Biochemist: What surface does the binder cover on this target, the 2,3-bisphosphoglycerate-dependent phosphoglycerate mutase of Pseudomonadota?

The target sequence is: MTGPSQDEEPAKLGNVLVLVRHGESEWNRLNRFTGWKDVDLTEEGIFEAHRAGAMLEEEGCRFESAYTSTLKRARHTLHIILGEIEQEELPIVTDAALNERDYGELMGINKEDARKRWGDHQVNLWQRSYDIAPPGGESLKDTAARVLPFFEKRIAPELRAGKNVLVVAHGNSLRALIMQLDRLTPEEVMAVELGTGRPLIYRLNADGTVAEKRDIAA

The starting 65-residue minibinder is: LTEEKQKISKEFQKELWDVAHVVRQLIIKKSKEYGISDEKMNKIIQALEKAVREIRHAFRRALAQ

Modelled complex:
């Protein structure tokens, strides 16, 4: 244990976790429910990924490992960031546990068209409820049920070992992590907004609790 | 970098990104106006992004010396 002595302020150790939502994708631009459909970044999304990498380099962020989903938009964002911070050889773990919320039968449907088809109330229930899933898909609760065990098994041990870790993933899969890290209620997590390409920096204590959280794009 | 040099680098990066954003918007506008394909437009934008990265890194290196 490397905790502070009585003569020091509580230490902010180098257990840094950075979370980045991928840059804008083609279906974000078209206002479509995306989920597991493997669309790639727009030109704006690529720009956002470069900016995210540049911001992380200016903060002095260096990583020992990186984690991402199997989906192209997240992998592409990660590779751009690694290029900007000059860590292209960093070990990368790609895993479906970090994939976006599966939107089931909503996938590919324009959000306005969905509202015309099922009504505003039903679409709001699917988009804004913690535990209501679209047909054939996942709620945020279902997404968390796969993301959180993966984090605890694969990512958390590296953080406890003092490593810095980068995670590039998706709006809902990252909300699952944020809910645990910030100890949010289901109601609070549904209010979390994540901008594409905006890094969140968590500095963790040795016991895994959050010492500091920074949104460096603000 | 020292704390003061980090501040200078961050300020330069912010200004560089503002200029790069303007240039990117110009490329998109002119590509649409002239009927340049998305594939070709993307190559032009990639050249911009590479140049911005190289300028940013060169500035950081110069500042560190």

Structural biologist: Two binder helices lie across a mostly helical patch. The target's F47, H50, R51 and A54 form its middle, flanked by glutamates: E43 and E44 at one end, E57, E58 and E59 at the other, and E84 and E86 alongside. All the structures and outcomes we discuss are computed predictions, not laboratory measurements.

Biochemist: How does the start respond to N42H with R53H?

Structural biologist: Predicted binding is essentially unchanged. On the binder's second helix, H42 adds a hydrogen bond to target E43. H53 hydrogen-bonds to target E84 but gives up the arginine's links to target G83 and E88. The start remains the running best.

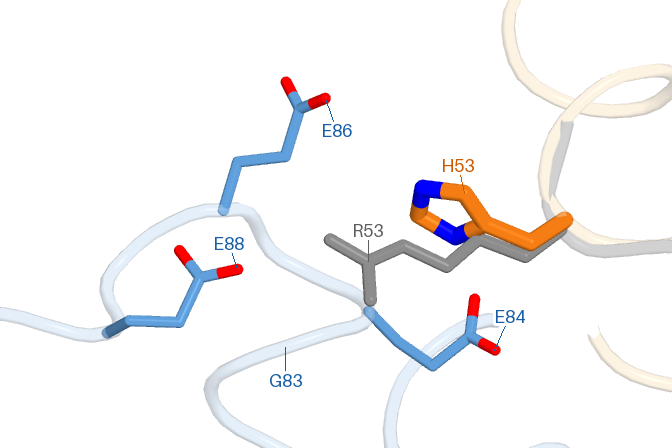
R53H beside target G83, E84, E86 and E88, with the old side chain gray, the new one orange and target residues blue. Each close-up shows one of several predicted models, with close polar atoms joined by dashes; the discussion ignores those that don't recur across predictions.

Biochemist: And R53G alone?

Structural biologist: It scores about level with the start. Glycine only grazes target E84, but the binder shifts and makes new contacts, including its Q46 against target I46. These may compensate for the missing arginine.

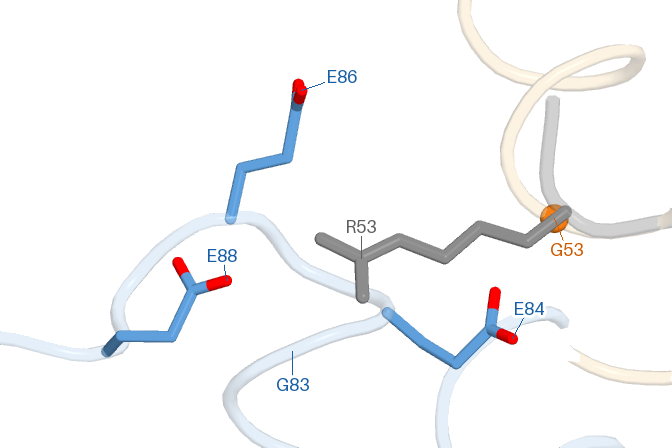
R53G beside target G83, E84, E86 and E88.

Biochemist: What about E49S, R56M and R60F together?

Structural biologist: Predicted binding is reduced. In the start, binder E49 hydrogen-bonds to target H50, while both arginines form salt bridges around target E58. Hydrophobic replacements probably suit that acidic patch poorly, but the variant has no reliable placement to inspect.

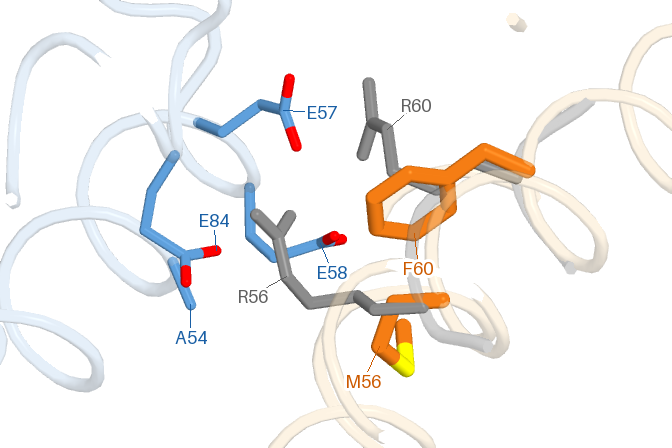
R56M and R60F overlaid on the earlier pose, with target A54, E57, E58 and E84.

Biochemist: How do Q6N, R24S and R60K fare?

Structural biologist: They score below the start, and their contacts are uncertain. Binder Q6 has no steady partner to lose, whereas R24 pairs with target E44 and R60 with target E58. Serine removes a charge and lysine changes its presentation, so either could matter.

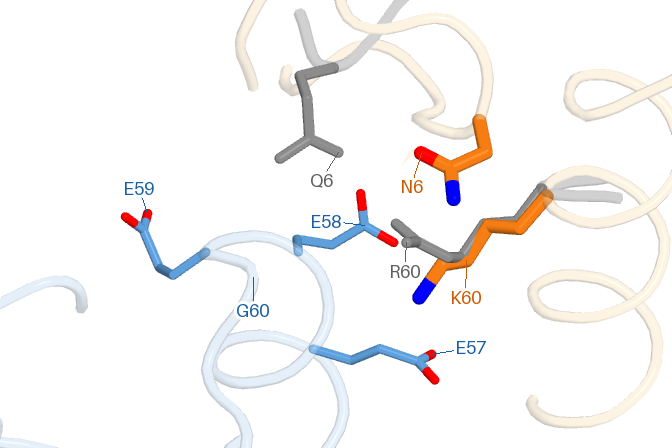
R60K and Q6N overlaid on the earlier pose, with target E57, E58, E59 and G60.

Biochemist: What does H57N do by itself?

Structural biologist: It reduces predicted binding. Binder H57 hydrogen-bonds to the target's E57 and E84 backbone, and rests against its E86. The shorter asparagine may not span those partners, though no dependable pose confirms that.

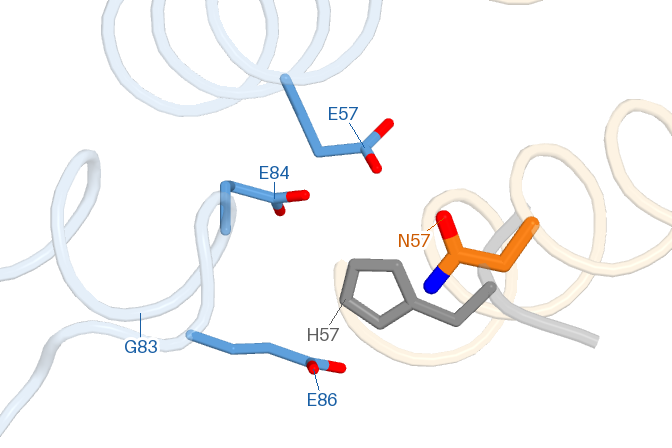
H57N among target E57, G83, E84 and E86.

Biochemist: Suppose W17Y, N42Y and R56I are combined?

Structural biologist: That variant falls below the running best, with no clear binding arrangement. W17, on the binder's first helix, normally covers target F47, H50, R51 and A54, and N42 touches target E43. A smaller ring at 17 and the loss of binder R56's salt bridges are both plausible costs.

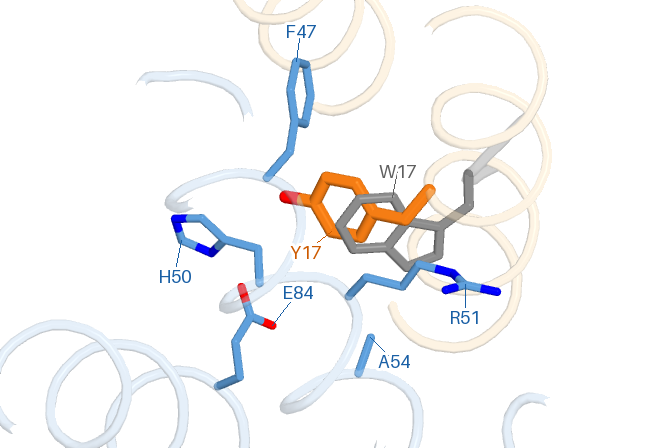
W17Y with target F47, H50, R51, A54 and E84.

Biochemist: And Q13H, W17N and N42Y?

Structural biologist: Predicted binding drops here too. Binder Q13 originally sits against target A54 and E58, a helical turn from the tryptophan. I suspect asparagine cannot replace that broad ring, but the new contacts are unresolved and no mutation is isolated.

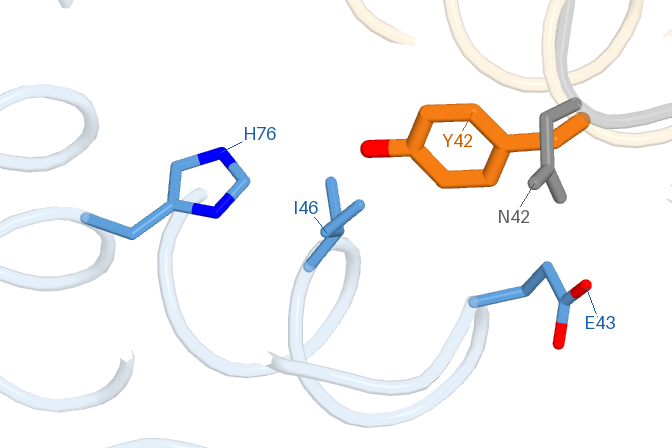
N42Y overlaid on the earlier pose, with target E43, I46 and H76.

Biochemist: Where does a variant with Q6N, I45R and R56A land?

Structural biologist: Below the start. Binder I45 leans on target E43, and the uncertain pose leaves open whether arginine pairs there. Alanine at 56 cannot keep the salt bridges to target E57, E58 and E84, a likely penalty.

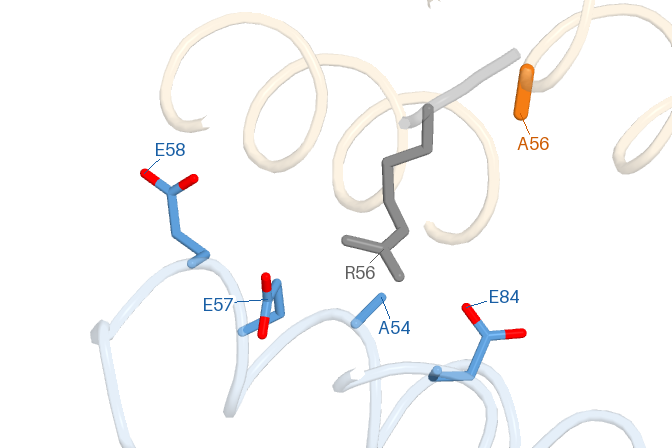
R56A facing target A54, E57, E58 and E84.

Biochemist: What happens with Q6K, W17N and R56F?

Structural biologist: Predicted binding is reduced, and the binder cannot be placed with confidence. It loses both the ring over target F47 and the arginine among the glutamates. A lysine at binder position 6, outside the original interface, apparently cannot make up for that.

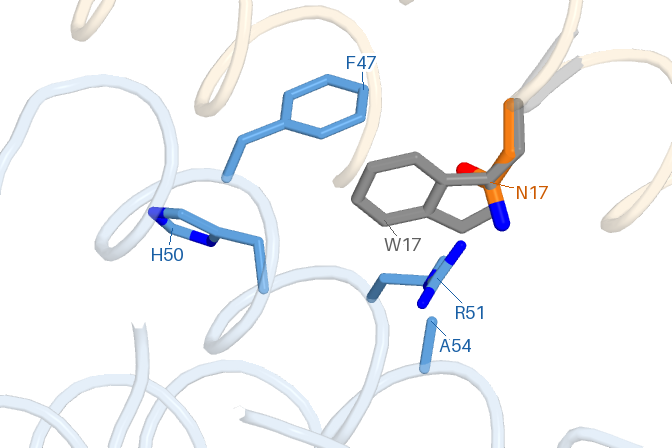
W17N overlaid on the earlier pose, with target F47, H50, R51 and A54.

Biochemist: How about Q6G with W17E?

Structural biologist: The pair scores below the start, again without a trustworthy pose. Glycine tends to destabilize helices, and glutamate replaces the binder's aromatic surface with a negative charge facing an already acidic site. Either could contribute.

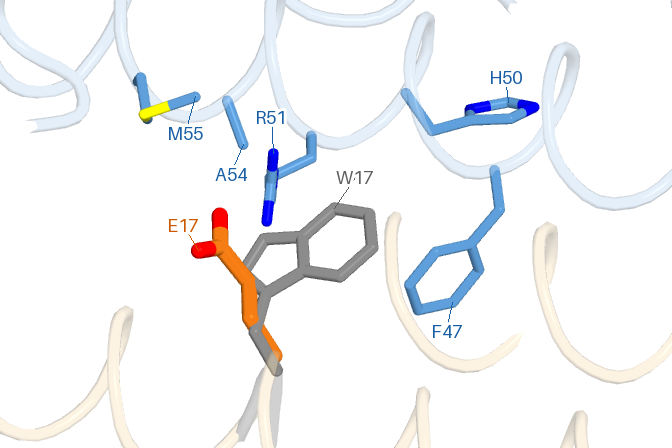
W17E overlaid on the earlier pose, with target F47, H50, R51, A54 and M55.

Biochemist: What comes of E49Y alone?

Structural biologist: Predicted binding is greatly improved, making this the running best. The glutamate contacted target H50; tyrosine lies against both target H50 and F47 and hydrogen-bonds to the F47 backbone. A ring probably suits this aromatic patch better than a carboxylate, which is costly to shield from water. Elsewhere, binder H21 gains a hydrogen bond to target E44.

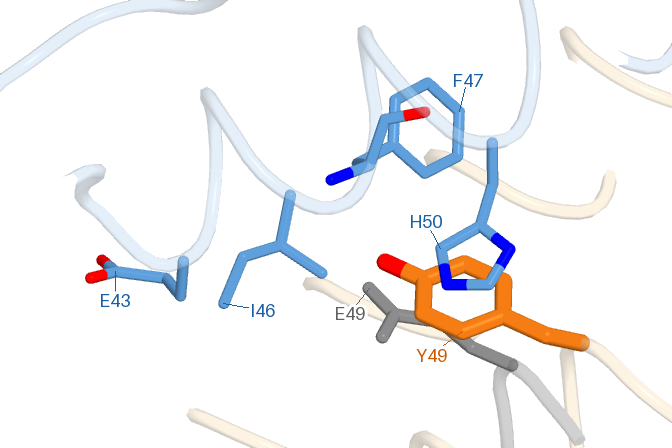
E49Y with target E43, I46, F47 and H50.

Biochemist: From that design, what do K10H and Y49L give?

Structural biologist: Reduced predicted binding. Binder H10 hydrogen-bonds to target E59 where lysine made a salt bridge. L49 still touches target F47 and H50 but lacks the backbone hydrogen bond, and binder H21 loses its bond to target E44. Either mutation could be responsible.

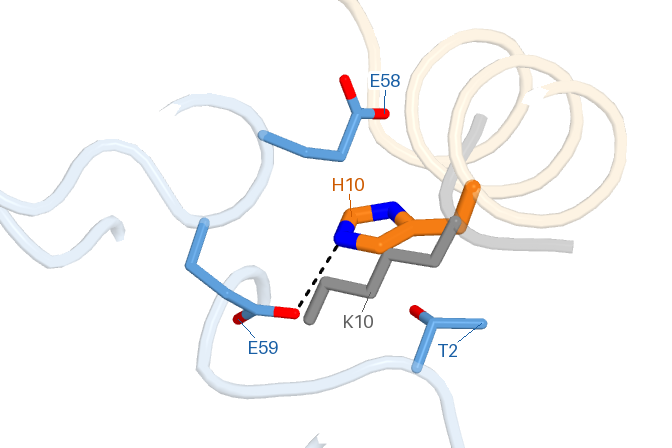
K10H near target T2, E58 and E59.

Biochemist: And W17Y with Y49R?

Structural biologist: That scores far below the running best. Binder Y17 no longer reaches target H50, and R49 leaves target F47 while forming a salt bridge with target E43. The new charge pair seems a poor exchange for aromatic packing in the middle of the site.

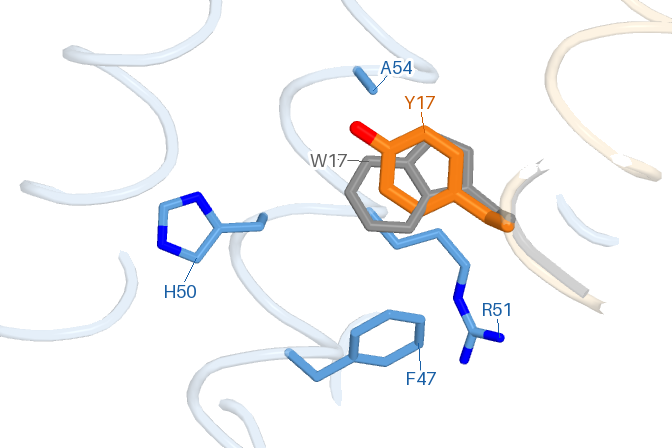
W17Y against target F47, H50, R51 and A54.

Biochemist: What is the effect of W17V on its own?

Structural biologist: Predicted binding is sharply reduced. Valine keeps contact with target F47 and R51 but misses H50 and A54, and the binder moves. This isolates the tryptophan's importance, which probably comes from its breadth.

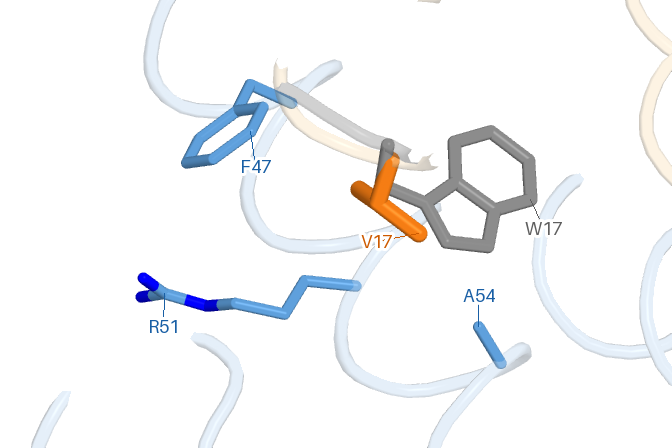
W17V with target F47, R51 and A54, the old binder overlaid on the new pose.

Biochemist: How do Q13S, H21Y and I45L compare?

Structural biologist: They score above the running best, and all are carried forward. Binder Y21 keeps histidine's hydrogen bond to target E44 and contact with target F47, and now also presses against E44. S13 loses contact with target A54, while L45 merely brushes target E43. The tyrosine's extra packing is a plausible cause, but it isn't tested alone.

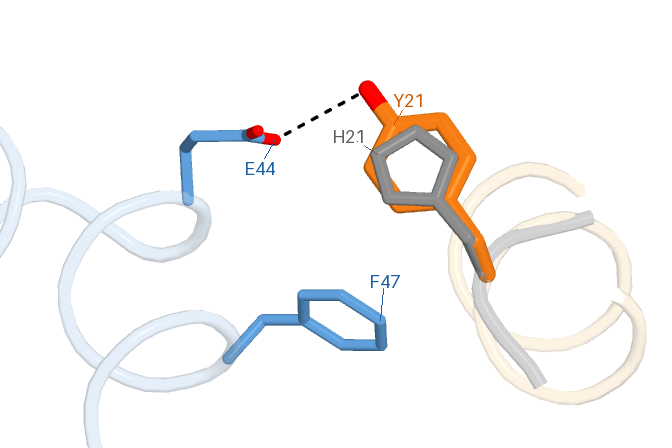
H21Y beside target E44 and F47.

Biochemist: What about adding R24H and R53H?

Structural biologist: Predicted binding is improved, so this becomes the running best. Binder H24 stays against target E43 and F47, losing a salt bridge to target E44 but removing a positive charge near target R29. H53 replaces salt bridges to target E84 and E86 with hydrogen bonds, and binder R56 gains a salt bridge to that same E84. Less repulsion may help, as may the rearranged bonding, although R53H brought no gain alongside N42H.

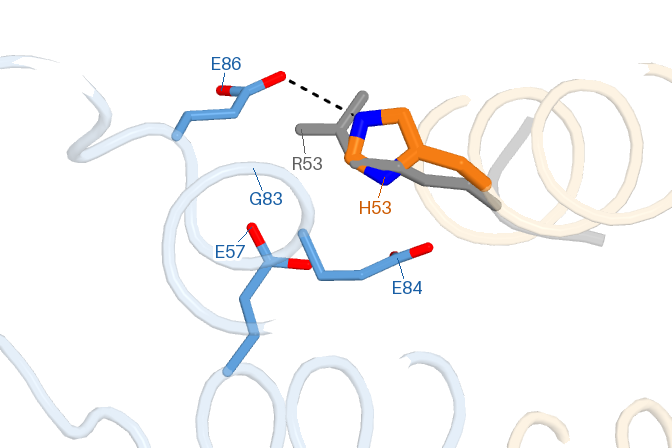
R53H among target E57, G83, E84 and E86.

Biochemist: Where do S9D and Y21F leave things?

Structural biologist: Far below the running best. Binder F21 preserves the packing but has no hydroxyl to bond with target E44. D9 loses serine's hydrogen bond to target E58 and brings a like charge near it. Both could hurt, and their effects can't be separated.

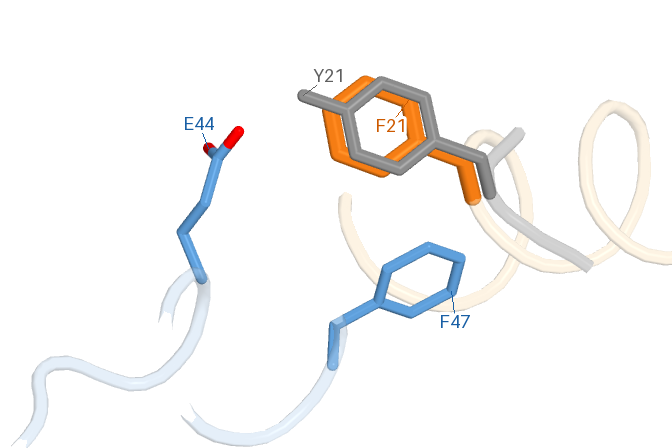
Y21F beside target E44 and F47.

Biochemist: And I28L with Q46S?

Structural biologist: Predicted binding holds about steady, and neither mutation is kept. Leucine meets target E43 as isoleucine does. Binder Q46 only skims target I46 and H50, so serine appears to give up little.

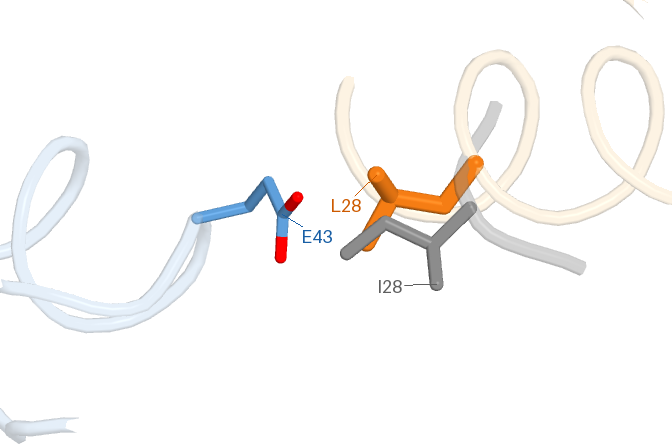
I28L next to target E43.

Biochemist: Which design ranks highest overall?

Structural biologist: The one carrying Q13S, H21Y, R24H, I45L, E49Y and R53H. It scores far above the start, with a confidently predicted interface.

Its sequence is: LTEEKQKISKEFSKELWDVAYVVHQLIIKKSKEYGISDEKMNKILQALYKAVHEIRHAFRRALAQ

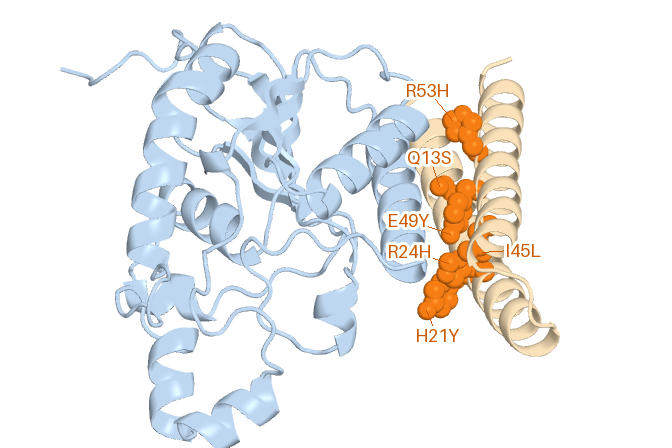
The whole final complex, with the target pale blue, the binder pale orange and side chains that differ from the start as orange spheres.

Biochemist: So what does this target want from a binder?

Structural biologist: The predictions favor large aromatic side chains over target F47 and H50. Binder W17 and Y49 have the clearest support, each from a single mutation. Binder Y21 extends that packing and hydrogen-bonds to target E44, though its evidence comes from combined mutations.

Around that center, they favor hydrogen-bond donors and well-placed positive charges facing the target's glutamates: binder S9, K10, H53, R56, H57 and R60. Of these, only H57 is supported by a mutation made alone, and position 53 tolerates even glycine in the start. More positive charge is not automatically useful, since the top design has histidine at 24, where arginine approaches target R29.

They argue against shrinking W17, replacing Y49 with a charged residue, or shortening H57 to asparagine. More tentatively, they disfavor hydrophobic replacements for binder R56 and R60, an acid at position 9, and removal of the hydroxyl at position 21.